Nanobody variants against a BolA family protein

The target is a BolA family transcriptional regulator from Pseudomonadota, or possibly one domain of it. The binding site combines a helical surface with a neighbouring strand and the loop leading into it.

Target sequence: MISAEIEARLRAELAPLELSIRDDSAQHAGHAGAREGGHFHVAVVSDRFTGLQRLARHRLVYHCLSDLMQRGIHALAIDARAPGEH

Starting nanobody sequence: QVQLVESGGGLVQAGGSLRLSCAASGSITNVLRMGWYRQAPGKQRELVAAITEGGSTEYADSVKGRFTISRGNAKNTVYLQMNSLSVEDTAVYYCAAIIMTAIGGGLILVVKRYWGQGTQVTVSS

The predicted pose of the binder on its target:
Amino acid sequence: MISAEIEARLRAELAPLELSIRDDSAQHAGHAGAREGGHFHVAVVSDRFTGLQRLARHRLVYHCLSDLMQRGIHALAIDARAPGEH
Amino acid sequence: QVQLVESGGGLVQAGGSLRLSCAASGSITNVLRMGWYRQAPGKQRELVAAITEGGSTEYADSVKGRFTISRGNAKNTVYLQMNSLSVEDTAVYYCAAIIMTAIGGGLILVVKRYWGQGTQVTVSS
């Protein structure tokens, strides 16, 4: 549900070459923040990141999803890479 | 660890003013949004005011014209100036922030919402 919204936003805004979304919420179910939303790990490869430093890439991903941070996402781990980066 | 520390709450007469402050500390890569929520007894927590890293502000209708949110320079600090207070403003005020931190030696950045412990504001008639 929230994973599908995350995917739709990132595909629309970043046109990713690779996209992986992992819902880690079960691993954090007893955590104090679990009631505020889920825990997600996003790995995204996009040409939009070429030439950007890591902070700028993460800001770009955050801005695609910022309304979801108000509902549905408690924590978002972002691995953002340009094509060919390891 | 990231901490949010509020200060400035207390008892004030109706018509008076208070200024709340909140400072984010710890291993912070970036503060994306900071603001204030409040919760009166028996009510749900509601947004009062927020400010983004770009300077855009948002206010609840009930506080527009009376409250002003602003950012401090260093130390990821936000202030809430509360003027023309009334009994209806009595609540616990919570600082909240959306903060980016680094893990995996900086390879992964995590964006998460953090809350302060809250500060009581009481407005007496």

Numbering runs sequentially along each chain and follows no antibody scheme. The target's helices supply Glu36, Arg54, Leu55, His58, Arg59, Tyr62, Met69 and Gln70, while His74 precedes the strand from Ala75 to Asp79. The nanobody's CDR3 loop pairs with that strand through backbone hydrogen bonds, and CDR1 and CDR2 meet the helices.

All structures and binding changes here are computational predictions, not observations. Each candidate is made from and compared with the baseline, the best design so far, and its replacements are kept only if it ranks higher.

1. The replacement p.Ile108Trp changes a CDR3 residue that rests on the target's Ala77. The candidate ranks lower than the starting design. The tryptophan cannot be placed with confidence, so poor accommodation of its large ring is only a guess.

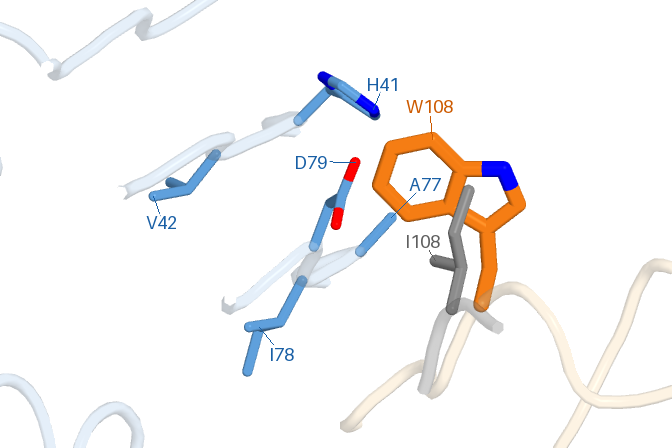
The p.Ile108Trp replacement, with the old side chain gray, the new one orange and target residues, including Ala77 and Asp79, blue. Throughout, dashed lines are the polar contacts of just the one model drawn; only those that persist from model to model count as bonds in the text.

2. In CDR1, p.Asn30Ala replaces a residue hydrogen-bonded to target Arg59, and p.Leu32Met replaces one lying against target Tyr62. Together they are predicted to strengthen binding greatly, and this becomes the baseline. Ala30 makes little contact, while Met32 stays on Tyr62. Binder Thr29, Gly106 and Val111 gain contacts with target Leu55, Arg54 and Leu76 respectively, though contacts with target His74 are lost. Flexible methionine may fit the aromatic ring better, but the credit cannot be divided between the replacements.

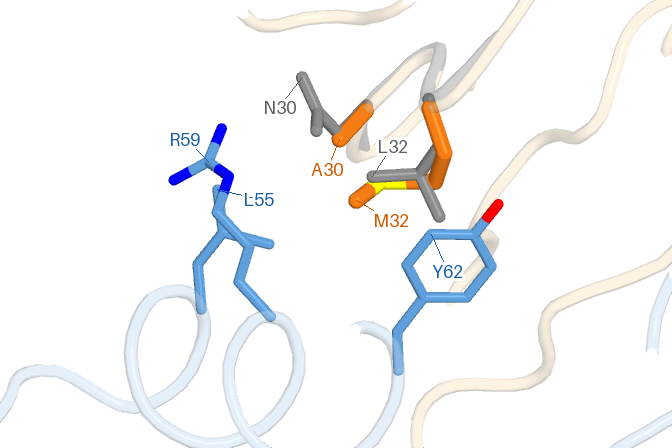
The p.Asn30Ala and p.Leu32Met replacements beside target Leu55, Arg59 and Tyr62.

3. With p.Ile108Leu, the side chain on target Ala77 keeps its size but branches differently. Binding is predicted to weaken. Leucine reaches target His41, Ile78 and Asp79 as well as Ala77, while binder Arg113 loses its hydrogen bond to target Gln70. Isoleucine branches next to the backbone, which favors an extended strand and may matter more here than wider contact.

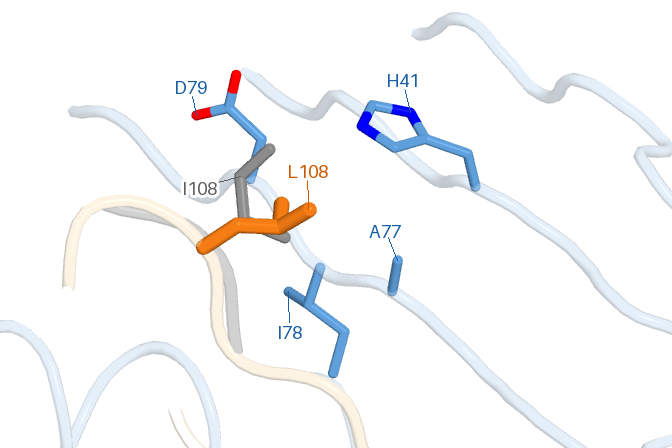
The p.Ile108Leu replacement with target His41, Ala77, Ile78 and Asp79.

4. This candidate combines p.Leu107Ser and p.Val111Thr in CDR3. Leu107 only grazes target Arg54, His58 and Ile78, whereas Val111 nestles against target Tyr62, Met69 and Leu76. The pair is predicted to be damaging. Ser107 makes a backbone hydrogen bond to Arg54, and Thr111 bonds to His58 but gives up packing against Met69 and Leu76. A hydroxyl probably suits this greasy patch poorly, although neither replacement is tested alone.

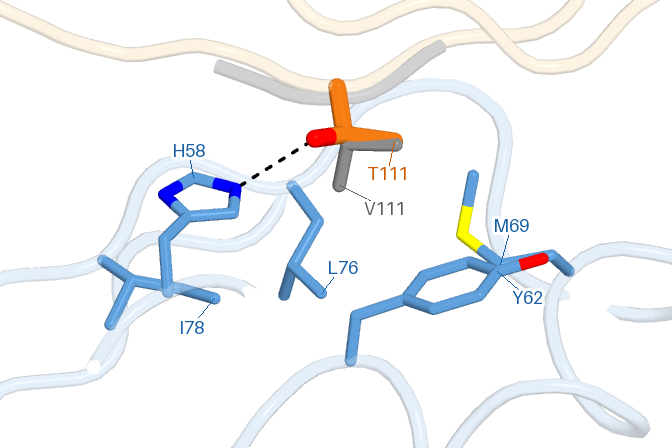
The p.Val111Thr replacement among target His58, Tyr62, Met69 and Leu76.

5. Next, p.Met32Ile alters the residue on target Tyr62, and p.Leu107Asp puts a charge where leucine skims target Arg54, His58 and Ile78. The candidate ranks far lower. Ile32 still meets Tyr62 and Asp107 remains peripheral, but binder Ile98 loses touch with target Met69. This pair alone cannot show which replacement is responsible.

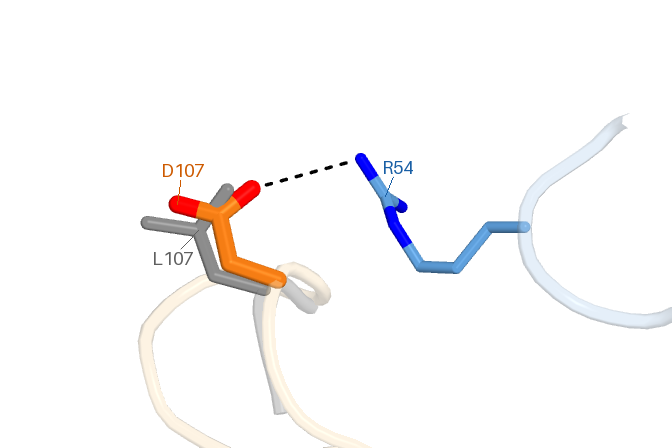
The p.Leu107Asp replacement near target Arg54.

6. On its own, p.Met32Ile changes the same contact with target Tyr62. It is predicted to weaken binding sharply, so the previous drop does not require Asp107. Isoleucine again touches Tyr62, and binder Ile98 again separates from target Met69. The shorter, branched side chain may disturb the packing that CDR1 and CDR3 share around the tyrosine.

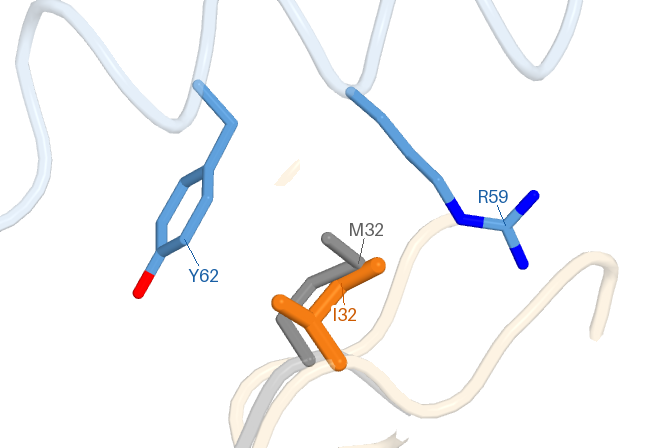
The p.Met32Ile replacement beside target Arg59 and Tyr62.

7. The replacement p.Val111Trp enlarges the side chain facing target Tyr62, Met69 and Leu76. It ranks lower than the baseline. Tryptophan keeps those neighbours and the backbone bond to Leu76, and extends to target His58, Val61, Leu65 and Ile78. Meanwhile, binder Thr29 leaves target Leu55, suggesting that the bulky ring shifts how the nanobody sits.

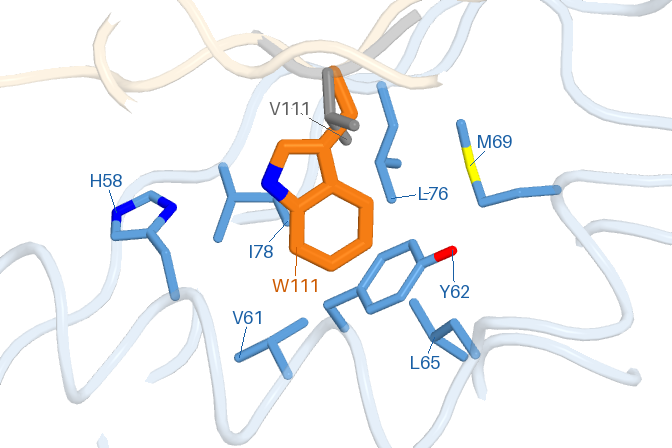
The p.Val111Trp replacement among target His58, Val61, Tyr62, Leu65, Met69, Leu76 and Ile78.

8. In CDR3, p.Gly106Ile replaces a glycine that makes a backbone hydrogen bond to target Arg54. The change is predicted to be tolerated, with no clear gain, so glycine stays. Ile106 finds no lasting partner, but binder Leu107 gains a backbone hydrogen bond to target His58, which may offset the loss.

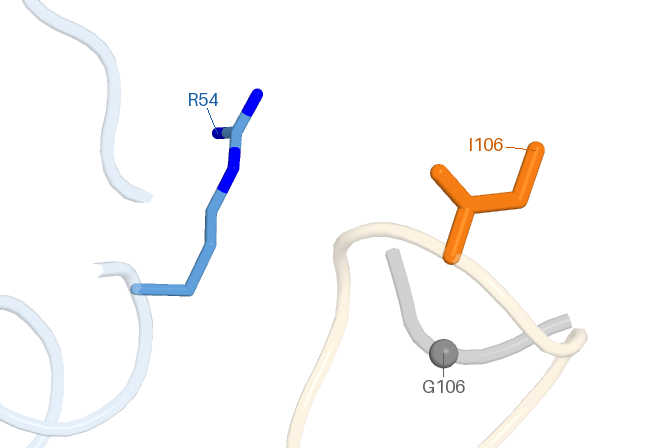
The p.Gly106Ile replacement near target Arg54.

9. The charge reversal p.Arg113Glu affects a CDR3 residue that hydrogen-bonds to target Gln70 and the backbone of target Met69. Predicted binding weakens. Glu113 merely brushes target His74, binder Trp115 loses its hydrogen bond to target Glu36, and binder Val111 no longer packs against target Leu76. Glutamate cannot donate arginine's side-chain hydrogen bonds and may also be repelled by Glu36.

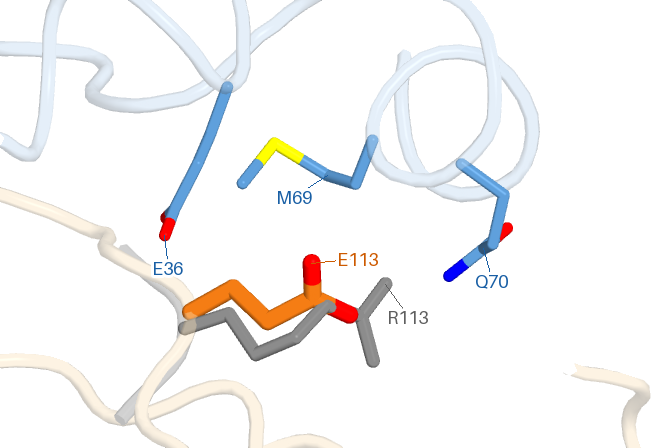
The p.Arg113Glu replacement with target Glu36, Met69 and Gln70.

10. At the same position, p.Arg113Gly removes the side chain that reaches target Met69 and Gln70. This candidate also ranks lower. Gly113 bonds to target His74 through the backbone, but the same Trp115 and Val111 contacts disappear. Since glycine is uncharged, lost side-chain support or a looser backbone is a plausible cause.

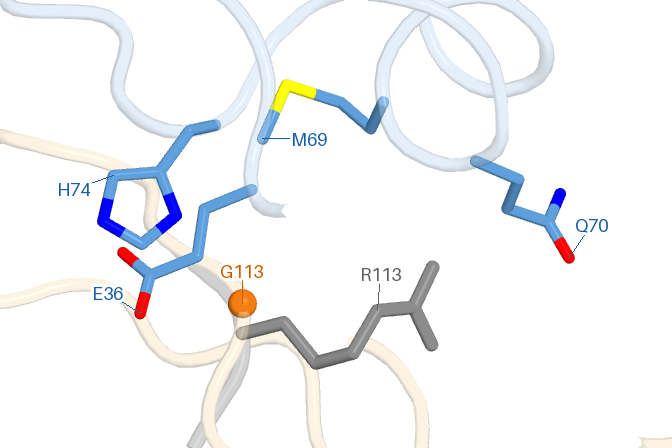
The p.Arg113Gly replacement with target Glu36, Met69, Gln70 and His74.

11. Along the paired strand, p.Val110Phe replaces a valine lying on target Ala77. The ranking is essentially unchanged, and the baseline stands. Phenylalanine covers target Ala75 as well as Ala77, so there seems to be room for a ring but little reward for it.

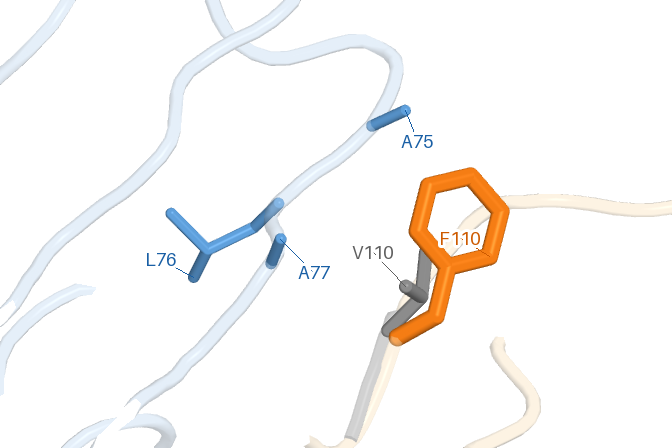
The p.Val110Phe replacement beside target Ala75, Leu76 and Ala77.

12. With p.Val111Leu, the side chain against target Tyr62, Met69 and Leu76 grows by one carbon. The replacement is predicted to be damaging. Leucine keeps Tyr62, Met69 and the backbone bond, but its packing moves from Leu76 to target Ile78. Taken with threonine and tryptophan, this suggests a preference for valine's compact, nonpolar shape.

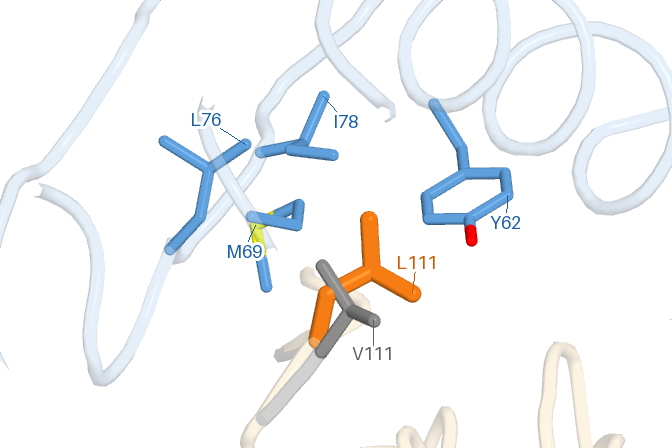
The p.Val111Leu replacement among target Tyr62, Met69, Leu76 and Ile78.

13. Back in CDR1, p.Met32Phe puts an aromatic ring where methionine meets target Tyr62. It ranks far lower. No reliable placement emerges, so contacts cannot explain the result. As with isoleucine, a less adaptable side chain may be the problem.

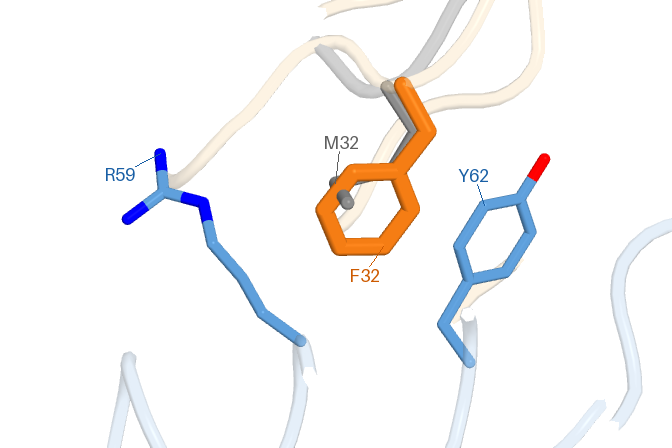
The p.Met32Phe replacement beside target Arg59 and Tyr62.

14. The replacement p.Val110Leu lengthens the side chain resting on target Ala77. It is predicted to be advantageous and joins the baseline. Leucine touches the same alanine, and binder Val111 loses its packing against target Leu76. These contacts offer no clear explanation for the gain.

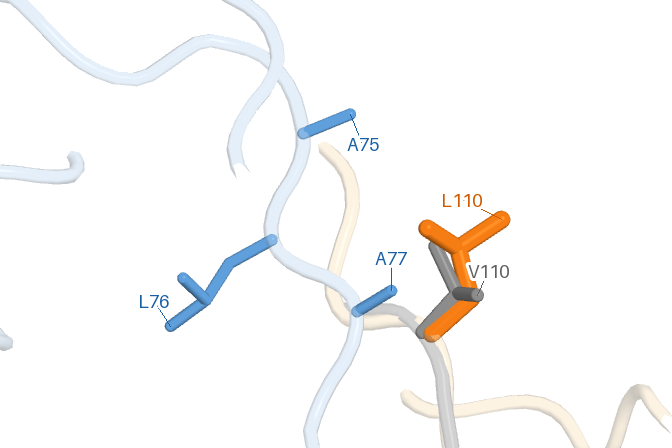
The p.Val110Leu replacement beside target Ala75, Leu76 and Ala77.

15. Next door, p.Leu109Ala trims a residue that leans on target His58 and shares a backbone hydrogen bond with target Ile78. The candidate ranks higher and becomes the baseline. Alanine preserves both interactions, and binder Leu107 now settles against target Arg54 and makes a backbone hydrogen bond to His58. Packing is lost between binder Glu53 and target Arg59, and between binder Leu110 and target Ala77. The smaller side chain may let this part of CDR3 approach the helix more closely.

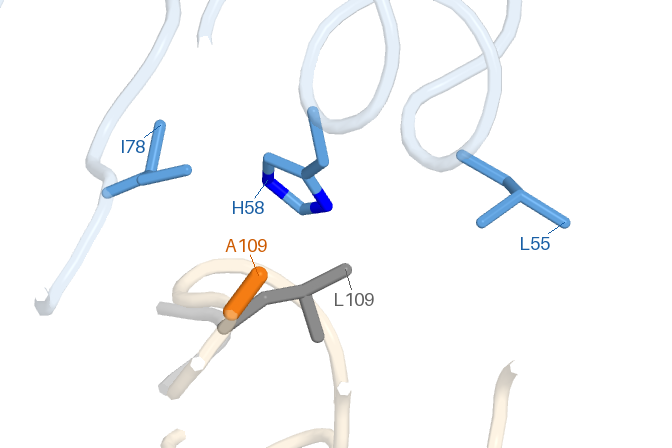
The p.Leu109Ala replacement with target Leu55, His58 and Ile78.

16. This candidate pairs p.Leu110Val with p.Arg113Thr. In the baseline, Leu110 only skims target Ala75 to Ala77, while Arg113 forms a salt bridge with target Glu36 and hydrogen bonds with the backbones of target Glu36, Met69 and His74. The pair ranks about level and is not kept. Val110 makes little contact, Thr113 retains only the His74 backbone bond, and binder Lys112 gains contact with His74. Strand-favoring threonine may hold the backbone better than glycine or glutamate, though the two replacements could mask each other's effects.

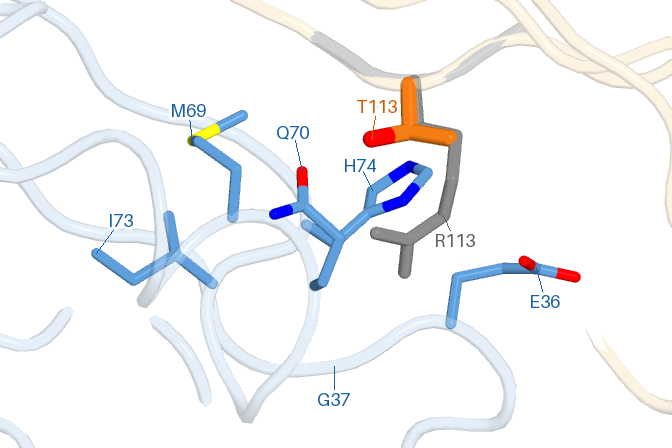
The p.Arg113Thr replacement with target Glu36, Met69, Gln70 and His74.

The best design overall is candidate 15, which carries p.Asn30Ala, p.Leu32Met, p.Leu109Ala and p.Val110Leu. It ranks far higher than the start, and its interface is predicted with confidence.

Final sequence: QVQLVESGGGLVQAGGSLRLSCAASGSITAVMRMGWYRQAPGKQRELVAAITEGGSTEYADSVKGRFTISRGNAKNTVYLQMNSLSVEDTAVYYCAAIIMTAIGGGLIALVKRYWGQGTQVTVSS

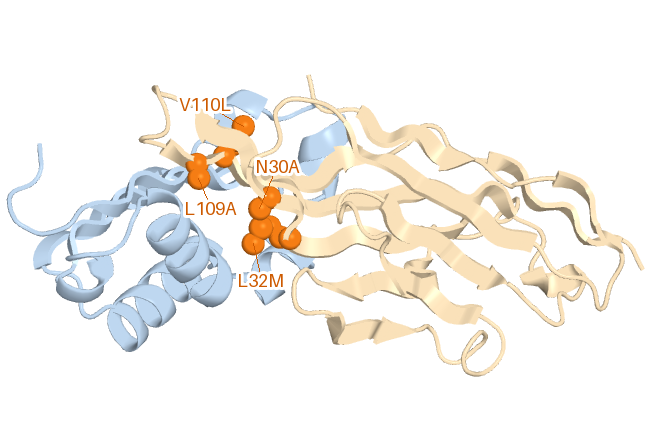
The whole final complex, with the target pale blue, the binder pale orange and side chains that differ from the start as orange spheres.

The predictions favor a binder whose CDR3 runs along the target's strand, with backbone hydrogen bonds from binder positions 109, 111 and 113 to target Ile78, Leu76 and His74. Beside it, binder Met32, Ile98 and Val111 form a nonpolar cluster over target Tyr62 and Met69. Binder Arg33, Glu53 and Trp115 add polar links to target Gln70, Arg59 and Glu36 respectively, although those positions are never varied.

On the binder, the favored side chains are flexible methionine at 32, alongside alanine at 30, with isoleucine at 108, small alanine at 109 and compact valine at 111. Position 110 accepts several nonpolar residues, with leucine ahead in direct comparison, and 106 tolerates isoleucine. Arginine suits 113, though threonine is tolerated together with valine at 110.

The predictions argue most strongly against isoleucine or phenylalanine at 32. They also disfavor leucine or tryptophan at 108 and 111, probably a polar residue at 111, and glutamate or glycine at 113. Against this target, a side chain that fits the paired strand and its neighbours appears to count for more than one that simply touches more residues.